Scientist: The target is an SH3 domain-containing protein from Thermomonosporaceae: MKTLYKAAIAVMAGVMGTGTVAVPAAFADAGPAGVPVAVPAVNAYAKGLVTSHHRLAIRARPTTHSRVLGHLHPGQIVDIKCWARGQSVHGDRTWYRLGISTPEWVAGRYIRIIKGRVHHC

The starting binder is a nanobody, numbered sequentially along its chain: QWQLVESGGGLVQAGGSLRLSCTASGFIVSDVDVGWYRQTAGNEREWVAFILNDGGTRYADSVKGRFTISRDNAKNTVYLQMNSLKPEDTAVYYCAAYDHSHNPPIPYWGQGTPVTVSS

Predicted complex (target, then binder):
């Protein structure tokens, strides 16, 4: 069960029966029977740059009133899974969920998306 | 209307220097975060450097120590000083400014200025 869960996470490498894991024109490869056309190539996380001057708290929920789970450092680049609306921090209600399996959040005020697109959670 | 115009690109030999300019109209560059990106054919834009509204700077690892981002508020212009240029720095360079009136912020892009570094 845990092994299957880990394999499902690693599936972003594409499961097309025609052997393509590349995302460009690889969507033209329809894939074998039973494989979804929208293969996991869309699982690439965006990259966020930490723009705070001090370490940035990682929160359990999208609010500064939730438990601190750890910190990011100024200038660090991290994977961003999605964004959600949360507590306003200096006029910015955007919170980013980090690109890890557990839900961990950082205030969007201190994150600049420098690569990729971030969808709403 | 927010507009960004890049200039200063051109052809330079490896080891040389170039200064790019990004002049803004419709907003004040010191009120927002402004960055430089670069793009080679067939690839996504790659982040290069960033100057924050408070003057703090950030650099991609590939350019640290060689590139310097700065701002002249009187001219409403952001600069990228590029030293010790390498052939792999060849790209179209874009500046971007982030409109924080949106959540998430929306980038506004200039038209780009091409830089070619020859061996």
């Amino acid at each position: 069960m845990k092994t299957l869960y880990k394999a499902a996470i690693a599936v972003m490498a594409g499961v097309m029966g025609t052997g393509t894991v590349a995302v460009p024109a690889a969507f033209a490869d329809a894939g074998p029977a039973g494989v979804p056309v929208a293969v996991p190539a869309v699982n690439a996380y965006a990259k966020g740059l930490v723009t705070s001057h001090h370490r940035l708290a990682i929160r359990a929920r999208p609010t500064t009133h939730s438990r601190v789970l750890g910190h990011l450092h100024p200038g660090q680049i991290v994977d961003i899974k999605c964004w959600a609306r949360g507590q306003s921090v200096h006029g910015d209600r955007t919170w980013y969920r980090l690109g890890i399996s557990t839900p961990e959040w950082v205030a969007g005020r201190y994150i600049r998306i420098i690569k990729g697109r971030v969808h709403h959670c | 209307q927010w507009q960004l115009v890049e200039s200063g690109g051109g052809l330079v030999q490896a080891g040389g220097s170039l200064r790019l300019s990004c002049t803004a109209s419709g907003f004040i560059v010191s009120d927002v975060d402004v960055g430089w990106y670069r793009q080679t054919a067939g690839n996504e834009r790659e982040w290069v450097a960033f100057i924050l509204n408070d003057g703090g700077t950030r650099y991609a690892d590939s350019v640290k120590g060689r590139f310097t981002i700065s701002r002249d508020n009187a001219k409403n212009t952001v600069y990228l000083q590029m030293n010790s240029l390498k052939p792999e720095d060849t790209a179209v360079y874009y500046c971007a400014a982030y409109d924080h009136s949106h959540n998430p912020p929306i980038p506004y892009w200039g038209q780009g200025t091409p830089v070619t570094v020859s061996s």

Colleague: Every structure and binding outcome here is computed rather than measured.

Scientist: The first mutant changes binder Arg58 to Ser, Tyr98 to Asp and Pro105 to Ser. On the target, Arg58 rests on Leu49 and hydrogen-bonds to the Thr51 and Ser52 backbone, Tyr98 meets Arg112 and the Ile113 backbone, and Pro105 grazes Tyr96 and Arg112. What happens?

Colleague: Predicted affinity is lower, so the start remains the baseline. No reliable complex emerges, and the three effects cannot be separated.

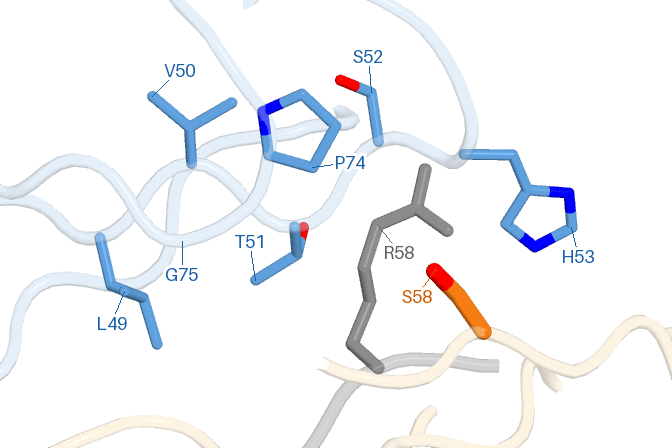
Binder Arg58 (gray) to Ser (orange), with target residues including Leu49, Thr51 and Ser52 in blue. Each close-up shows one of several predicted models, with close polar atoms joined by dashes; the text goes by what most predictions agree on, which may be fewer bonds.

Scientist: What about binder Phe50 to Asp, Asp54 to Gly and Pro104 to Leu? Phe50 lies against target Leu49 and Arg112, Asp54 hydrogen-bonds to target His53, and Pro104 sits on target Trp83.

Colleague: This mutant is predicted to bind far worse and has no dependable pose. Disturbing three contact patches together may be too much.

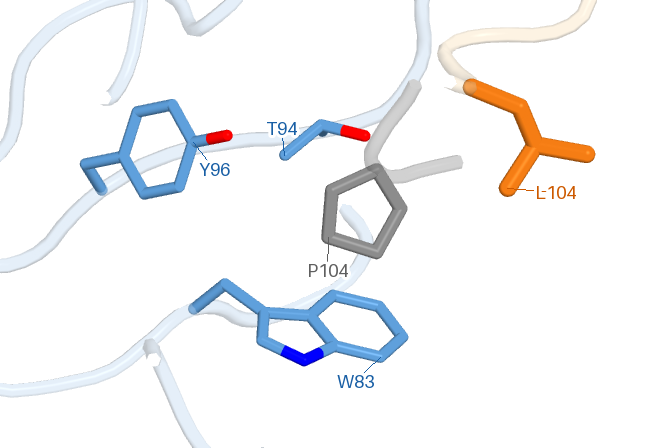
Binder Pro104 to Leu, overlaid on the earlier pose, with target Trp83, Thr94 and Tyr96.

Scientist: In the binder's CDR3, Asn103 hydrogen-bonds to target Thr94. How does Asn103 to Ala fare?

Colleague: It is expected to help, and becomes the baseline. Alanine packs against Thr94 and the pose shifts. Binder Asp33 switches its salt bridge from target Arg112 to Arg109, binder His100 gains a hydrogen bond to target Asp92, and binder Arg58 loses its bond to target Thr51. The smaller side chain may let the loop settle more comfortably.

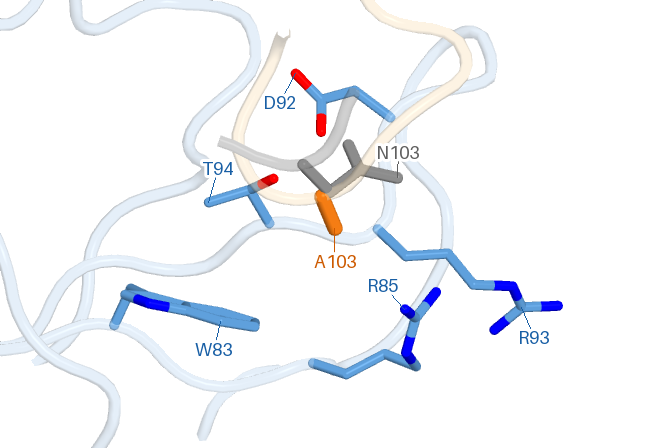
Binder Asn103 to Ala, with target Trp83, Asp92 and Thr94.

Scientist: Binder Arg58 now touches target Leu49 and bonds to the backbone of target Val50 and Ser52. And Arg58 to Gly?

Colleague: That is predicted to weaken binding. Glycine makes no lasting contact. In the shifted pose, binder Phe50 leaves target Arg112, although binder Asp33 and Asn53 gain polar contacts. Position 58 probably needs a side chain to cover Leu49.

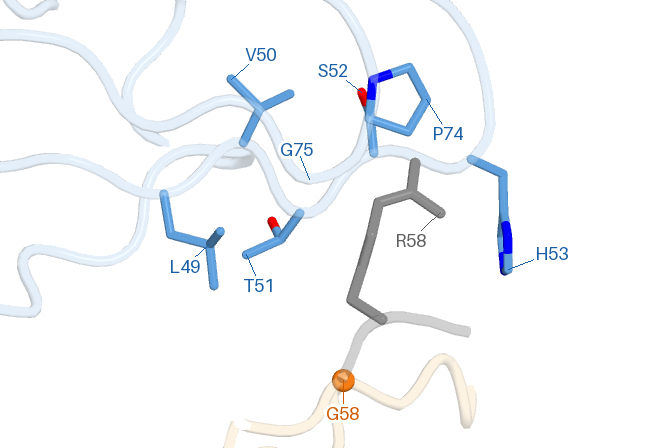
Binder Arg58 to Gly, with target Leu49, Val50 and Ser52.

Scientist: Consider binder Asn53 to Arg, Asp54 to Leu and Pro104 to Trp. The originals respectively brush target Arg109, bond to target His53 and rest on target Trp83.

Colleague: Predicted affinity is much lower, with no convincing pose. Arginine might repel Arg109, and tryptophan might crowd Trp83, but neither effect is isolated.

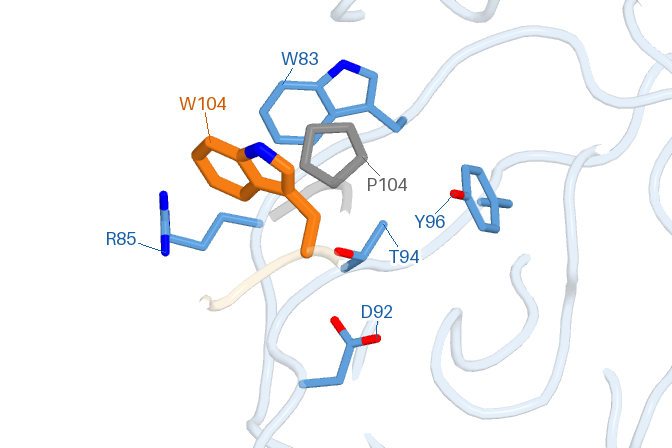
Binder Pro104 to Trp, overlaid on the earlier pose, with target Trp83, Arg85 and Tyr96.

Scientist: Binder Tyr98 leans on target Arg112. What does Tyr98 to Pro do?

Colleague: It is expected to hurt. Proline still reaches Arg112, and binder Pro105 gains contact with target Thr94, but the shift costs hydrogen bonds from binder His100 to target Arg112 and binder Arg58 to target Val50. Proline's restricted backbone may distort the base of CDR3.

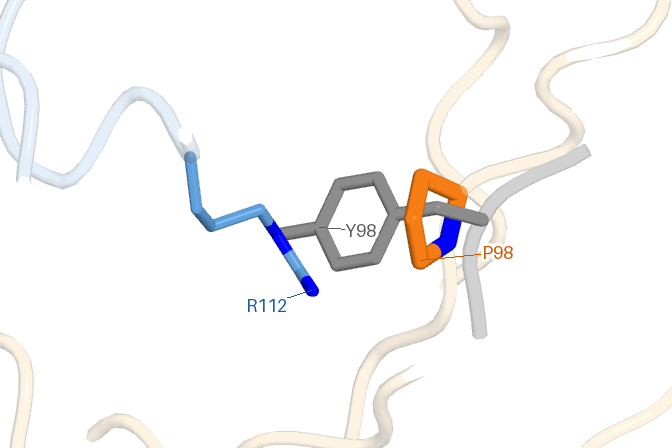
Binder Tyr98 to Pro, with target Arg112.

Scientist: Take binder Asn53 to Glu, His102 to Gly and Ile106 to Lys. Asn53 skims target Arg109, His102 skims target Asp92 and Thr94, and Ile106 has no consistent partner.

Colleague: Predicted affinity is about unchanged, and the baseline stays. Glu53 forms a salt bridge with Arg109, Gly102 grazes Thr94, and Lys106 stays free. Binder Asp33 moves from target Arg109 to Arg112, and binder Arg58 loses its bond to target Val50, so gains and losses may cancel.

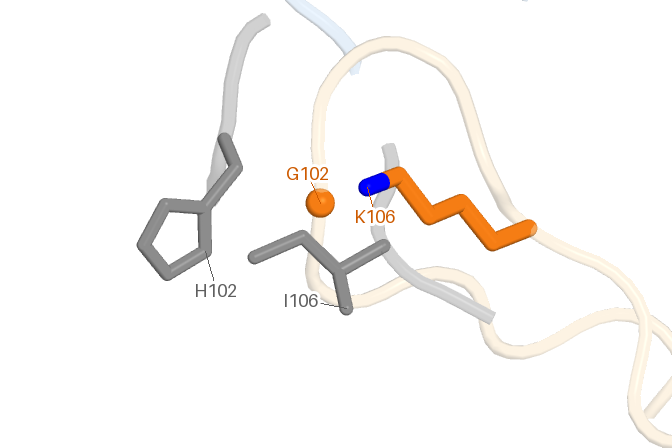
Binder His102 to Gly and Ile106 to Lys, with no target residue near enough to draw.

Scientist: How about binder Asp33 to Thr, Asn53 to Ser and Pro104 to Asp? Asp33 pairs with target Arg109, which Asn53 lightly touches, and Pro104 meets target Trp83.

Colleague: This is expected to be a much weaker binder, and its placement is uncertain. Removing a salt bridge and putting a charge beside an aromatic ring could both contribute.

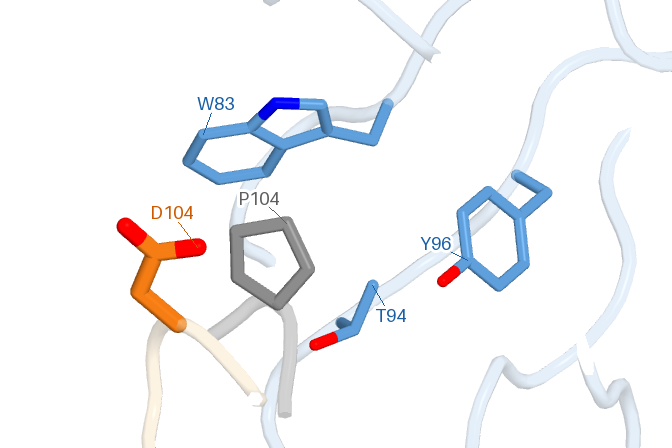
Binder Pro104 to Asp, overlaid on the earlier pose, with target Trp83, Thr94 and Tyr96.

Scientist: And binder Pro104 to Leu alone, at that contact with target Trp83?

Colleague: It is predicted to bind far worse. No trustworthy pose remains after this single replacement, so hydrophobicity seems insufficient. Proline's compact ring probably fits against Trp83 while holding the loop in shape.

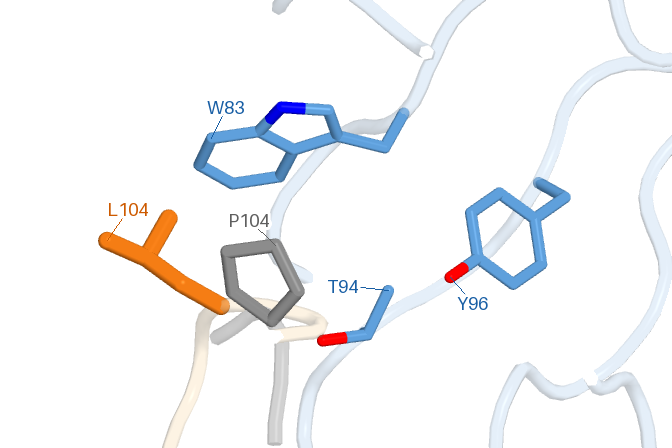
Binder Pro104 to Leu, with target Trp83, Thr94 and Tyr96.

Scientist: Another mutant combines binder Asp54 to Glu, Pro104 to Val and Pro105 to Leu. On the target, Asp54 bonds to His53, Pro104 contacts Trp83, and Pro105 brushes Asp92, Thr94, Tyr96 and Arg112.

Colleague: Together they are expected to hurt greatly, and no clear complex forms in the prediction. Losing Pro104 could suffice, and removing the neighboring proline may loosen CDR3 further.

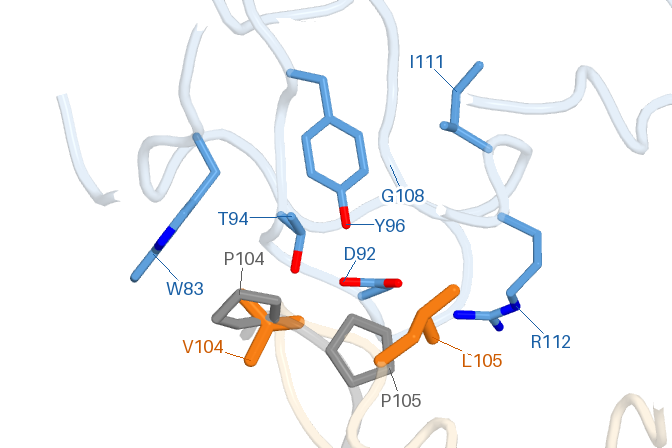
Binder Pro104 to Val and Pro105 to Leu, overlaid on the earlier pose, with target Trp83, Tyr96 and Arg112.

Scientist: Binder Asp54 both packs against and hydrogen-bonds to target His53. What follows from Asp54 to His?

Colleague: Predicted affinity is far lower. The new histidine still touches His53 and bonds to the backbone of target Thr51. As the pose moves, binder Asn53 gains a bond to target Arg109 and binder Arg58 loses one to target Val50. These contacts don't explain so large a drop.

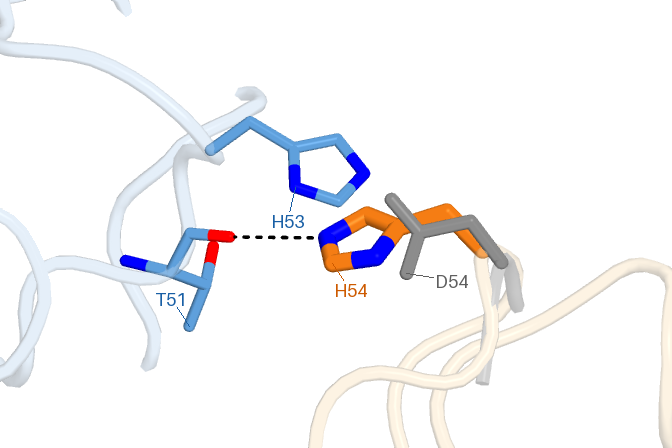
Binder Asp54 to His, with the old binder overlaid on the new pose, beside target Thr51 and His53.

Scientist: Suppose the binder takes Arg58 to Ala, Tyr98 to Trp and Pro104 to Ser. On the target, Arg58 contacts Leu49, Val50 and Ser52, Tyr98 contacts Arg112, and Pro104 contacts Trp83.

Colleague: That is predicted to weaken binding sharply. There is no reliable pose to inspect, but the result fits the costs of replacing Arg58 or Pro104 alone.

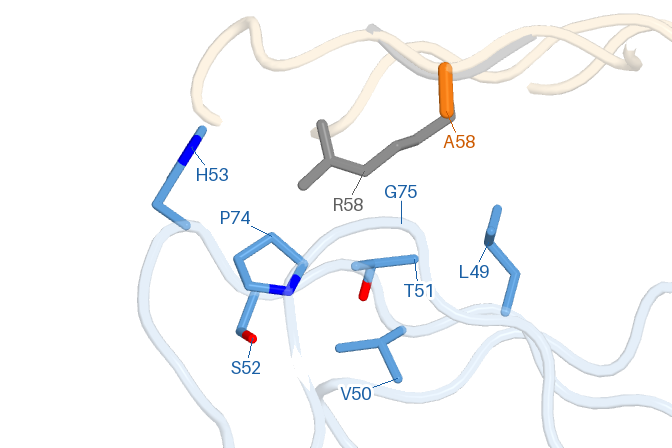
Binder Arg58 to Ala, overlaid on the earlier pose, with target Leu49, Val50 and Ser52.

Scientist: Binder Pro107 has no stable contact with the target. What about Pro107 to Glu?

Colleague: The mutant is predicted to bind about as well, so it is not carried forward. Glu107 makes a backbone-to-backbone hydrogen bond with target Val23 and touches target Ala25. Binder Pro105 settles on target Thr94, while binder Arg58 loses its bond to target Val50. The added contacts apparently bring little net benefit.

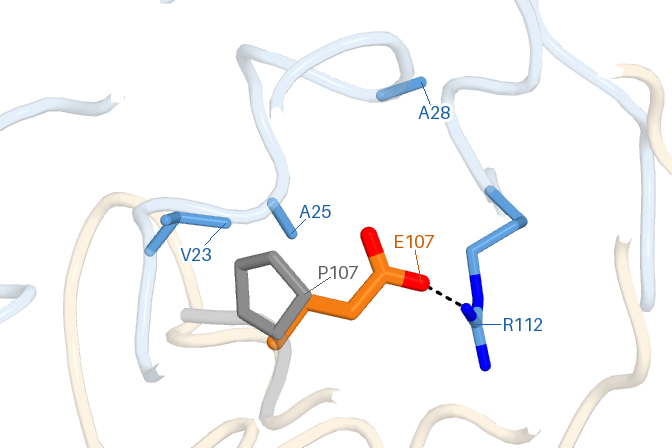
Binder Pro107 to Glu, with the old binder overlaid on the new pose, near target Val23 and Ala25.

Scientist: Now binder Asp33 to Asn, Arg58 to Leu and Ala103 to Val. On the target, Asp33 pairs with Arg109, Arg58 meets Leu49 and nearby backbone, and Ala103 rests on Thr94.

Colleague: It is expected to be a weaker binder. Asn33 has no steady partner, Leu58 covers target Leu49 and Thr51, and Val103 touches target Trp83, Arg85, Arg93 and Thr94. The lost salt bridge may outweigh the added packing, or valine may crowd the loop.

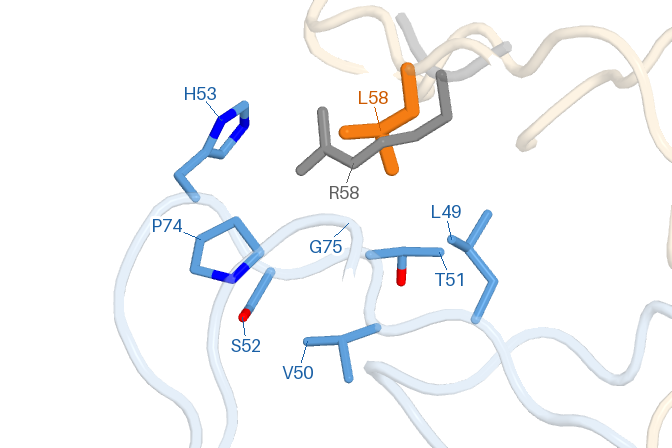
Binder Arg58 to Leu, with target Leu49, Thr51 and Ser52.

Scientist: What of binder Asn53 to Glu, Asp54 to Phe and Ile106 to Lys? Asn53 grazes target Arg109, Asp54 bonds to target His53, and Ile106 has no regular contact.

Colleague: Predicted affinity is higher, and all three enter the baseline. Glu53 pairs with Arg109, while Phe54 bonds to His53 through its own backbone and packs against target His90, Arg109 and Tyr110. Lys106 stays free. The pose shifts, adding links from binder Asp33, Gly55 and His100 to target Arg112, His53 and Arg109, respectively. Glu53 and Lys106 appeared in a neutral mutant, which points toward Phe54, though that mutant also changed binder His102.

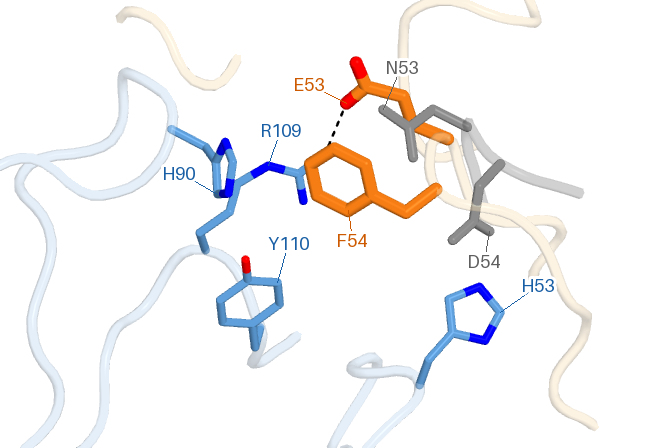
Binder Asp54 to Phe and Asn53 to Glu, with target His53, His90, Arg109 and Tyr110.

Scientist: And binder Ile28 to Thr, Phe54 to Ile and Arg58 to Ile? Ile28 has no steady partner, Phe54 makes the contacts just described, and Arg58 still meets target Leu49, Val50 and Ser52.

Colleague: This combination is predicted to strengthen binding and becomes the baseline. Thr28 remains unengaged. Ile54 keeps the backbone bond and packs against target His53 and Tyr110, while Ile58 covers target Leu49 and Thr51. With the shift, binder Phe50 reaches target Ile114, binder Asp33 and His100 lose their links to target Arg109, and His100 leaves target Asp92. Better nonpolar packing may outweigh those losses, but no single replacement can take the credit.

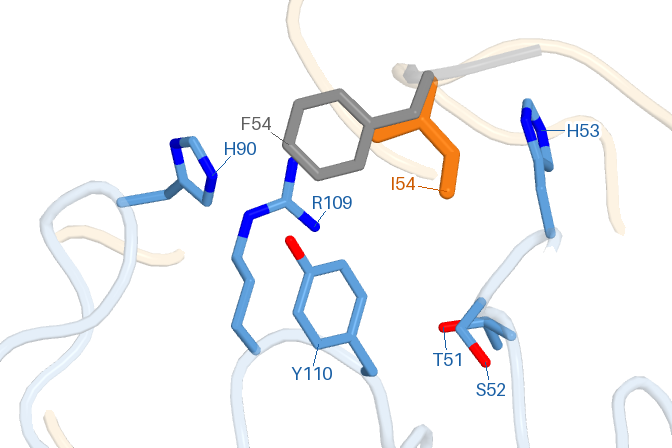
Binder Phe54 to Ile, with target His53, Arg109 and Tyr110.

Scientist: Which design ranks highest overall?

Colleague: That one, which is predicted to bind far better than the start, with a confidently modelled interface. It carries Thr28, Glu53, Ile54, Ile58, Ala103 and Lys106: QWQLVESGGGLVQAGGSLRLSCTASGFTVSDVDVGWYRQTAGNEREWVAFILEIGGTIYADSVKGRFTISRDNAKNTVYLQMNSLKPEDTAVYYCAAYDHSHAPPKPYWGQGTPVTVSS

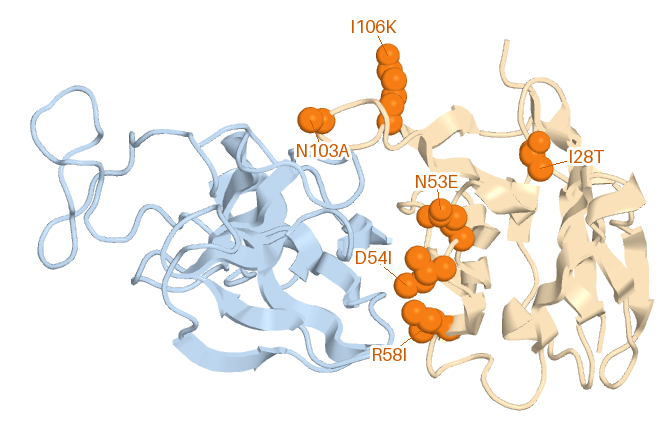
The final complex, with the target pale blue, the binder pale orange and side chains that differ from the start as orange spheres.

Scientist: So what does this target want from a binder?

Colleague: The predictions favor nonpolar cover for target Leu49, Thr51 and Ile114, supplied by binder Trp47, Phe50, Leu52 and Ile58. They also favor acidic residues at binder positions 33 and 53, facing target Arg112 and Arg109. Binder position 54 appears to suit Ile or Phe against target Tyr110, with the backbone at 54 and 55 bonding to target His53. These preferences rest largely on modelled contacts and combined replacements.

Single replacements give firmer support in the binder's CDR3: tyrosine at 98 against target Arg112, a small alanine at 103 against target Thr94 and, above all, proline at 104 against target Trp83. Every mutant lacking that proline is predicted to bind far worse. The predictions also argue against histidine at binder position 54, glycine at 58 and proline at 98.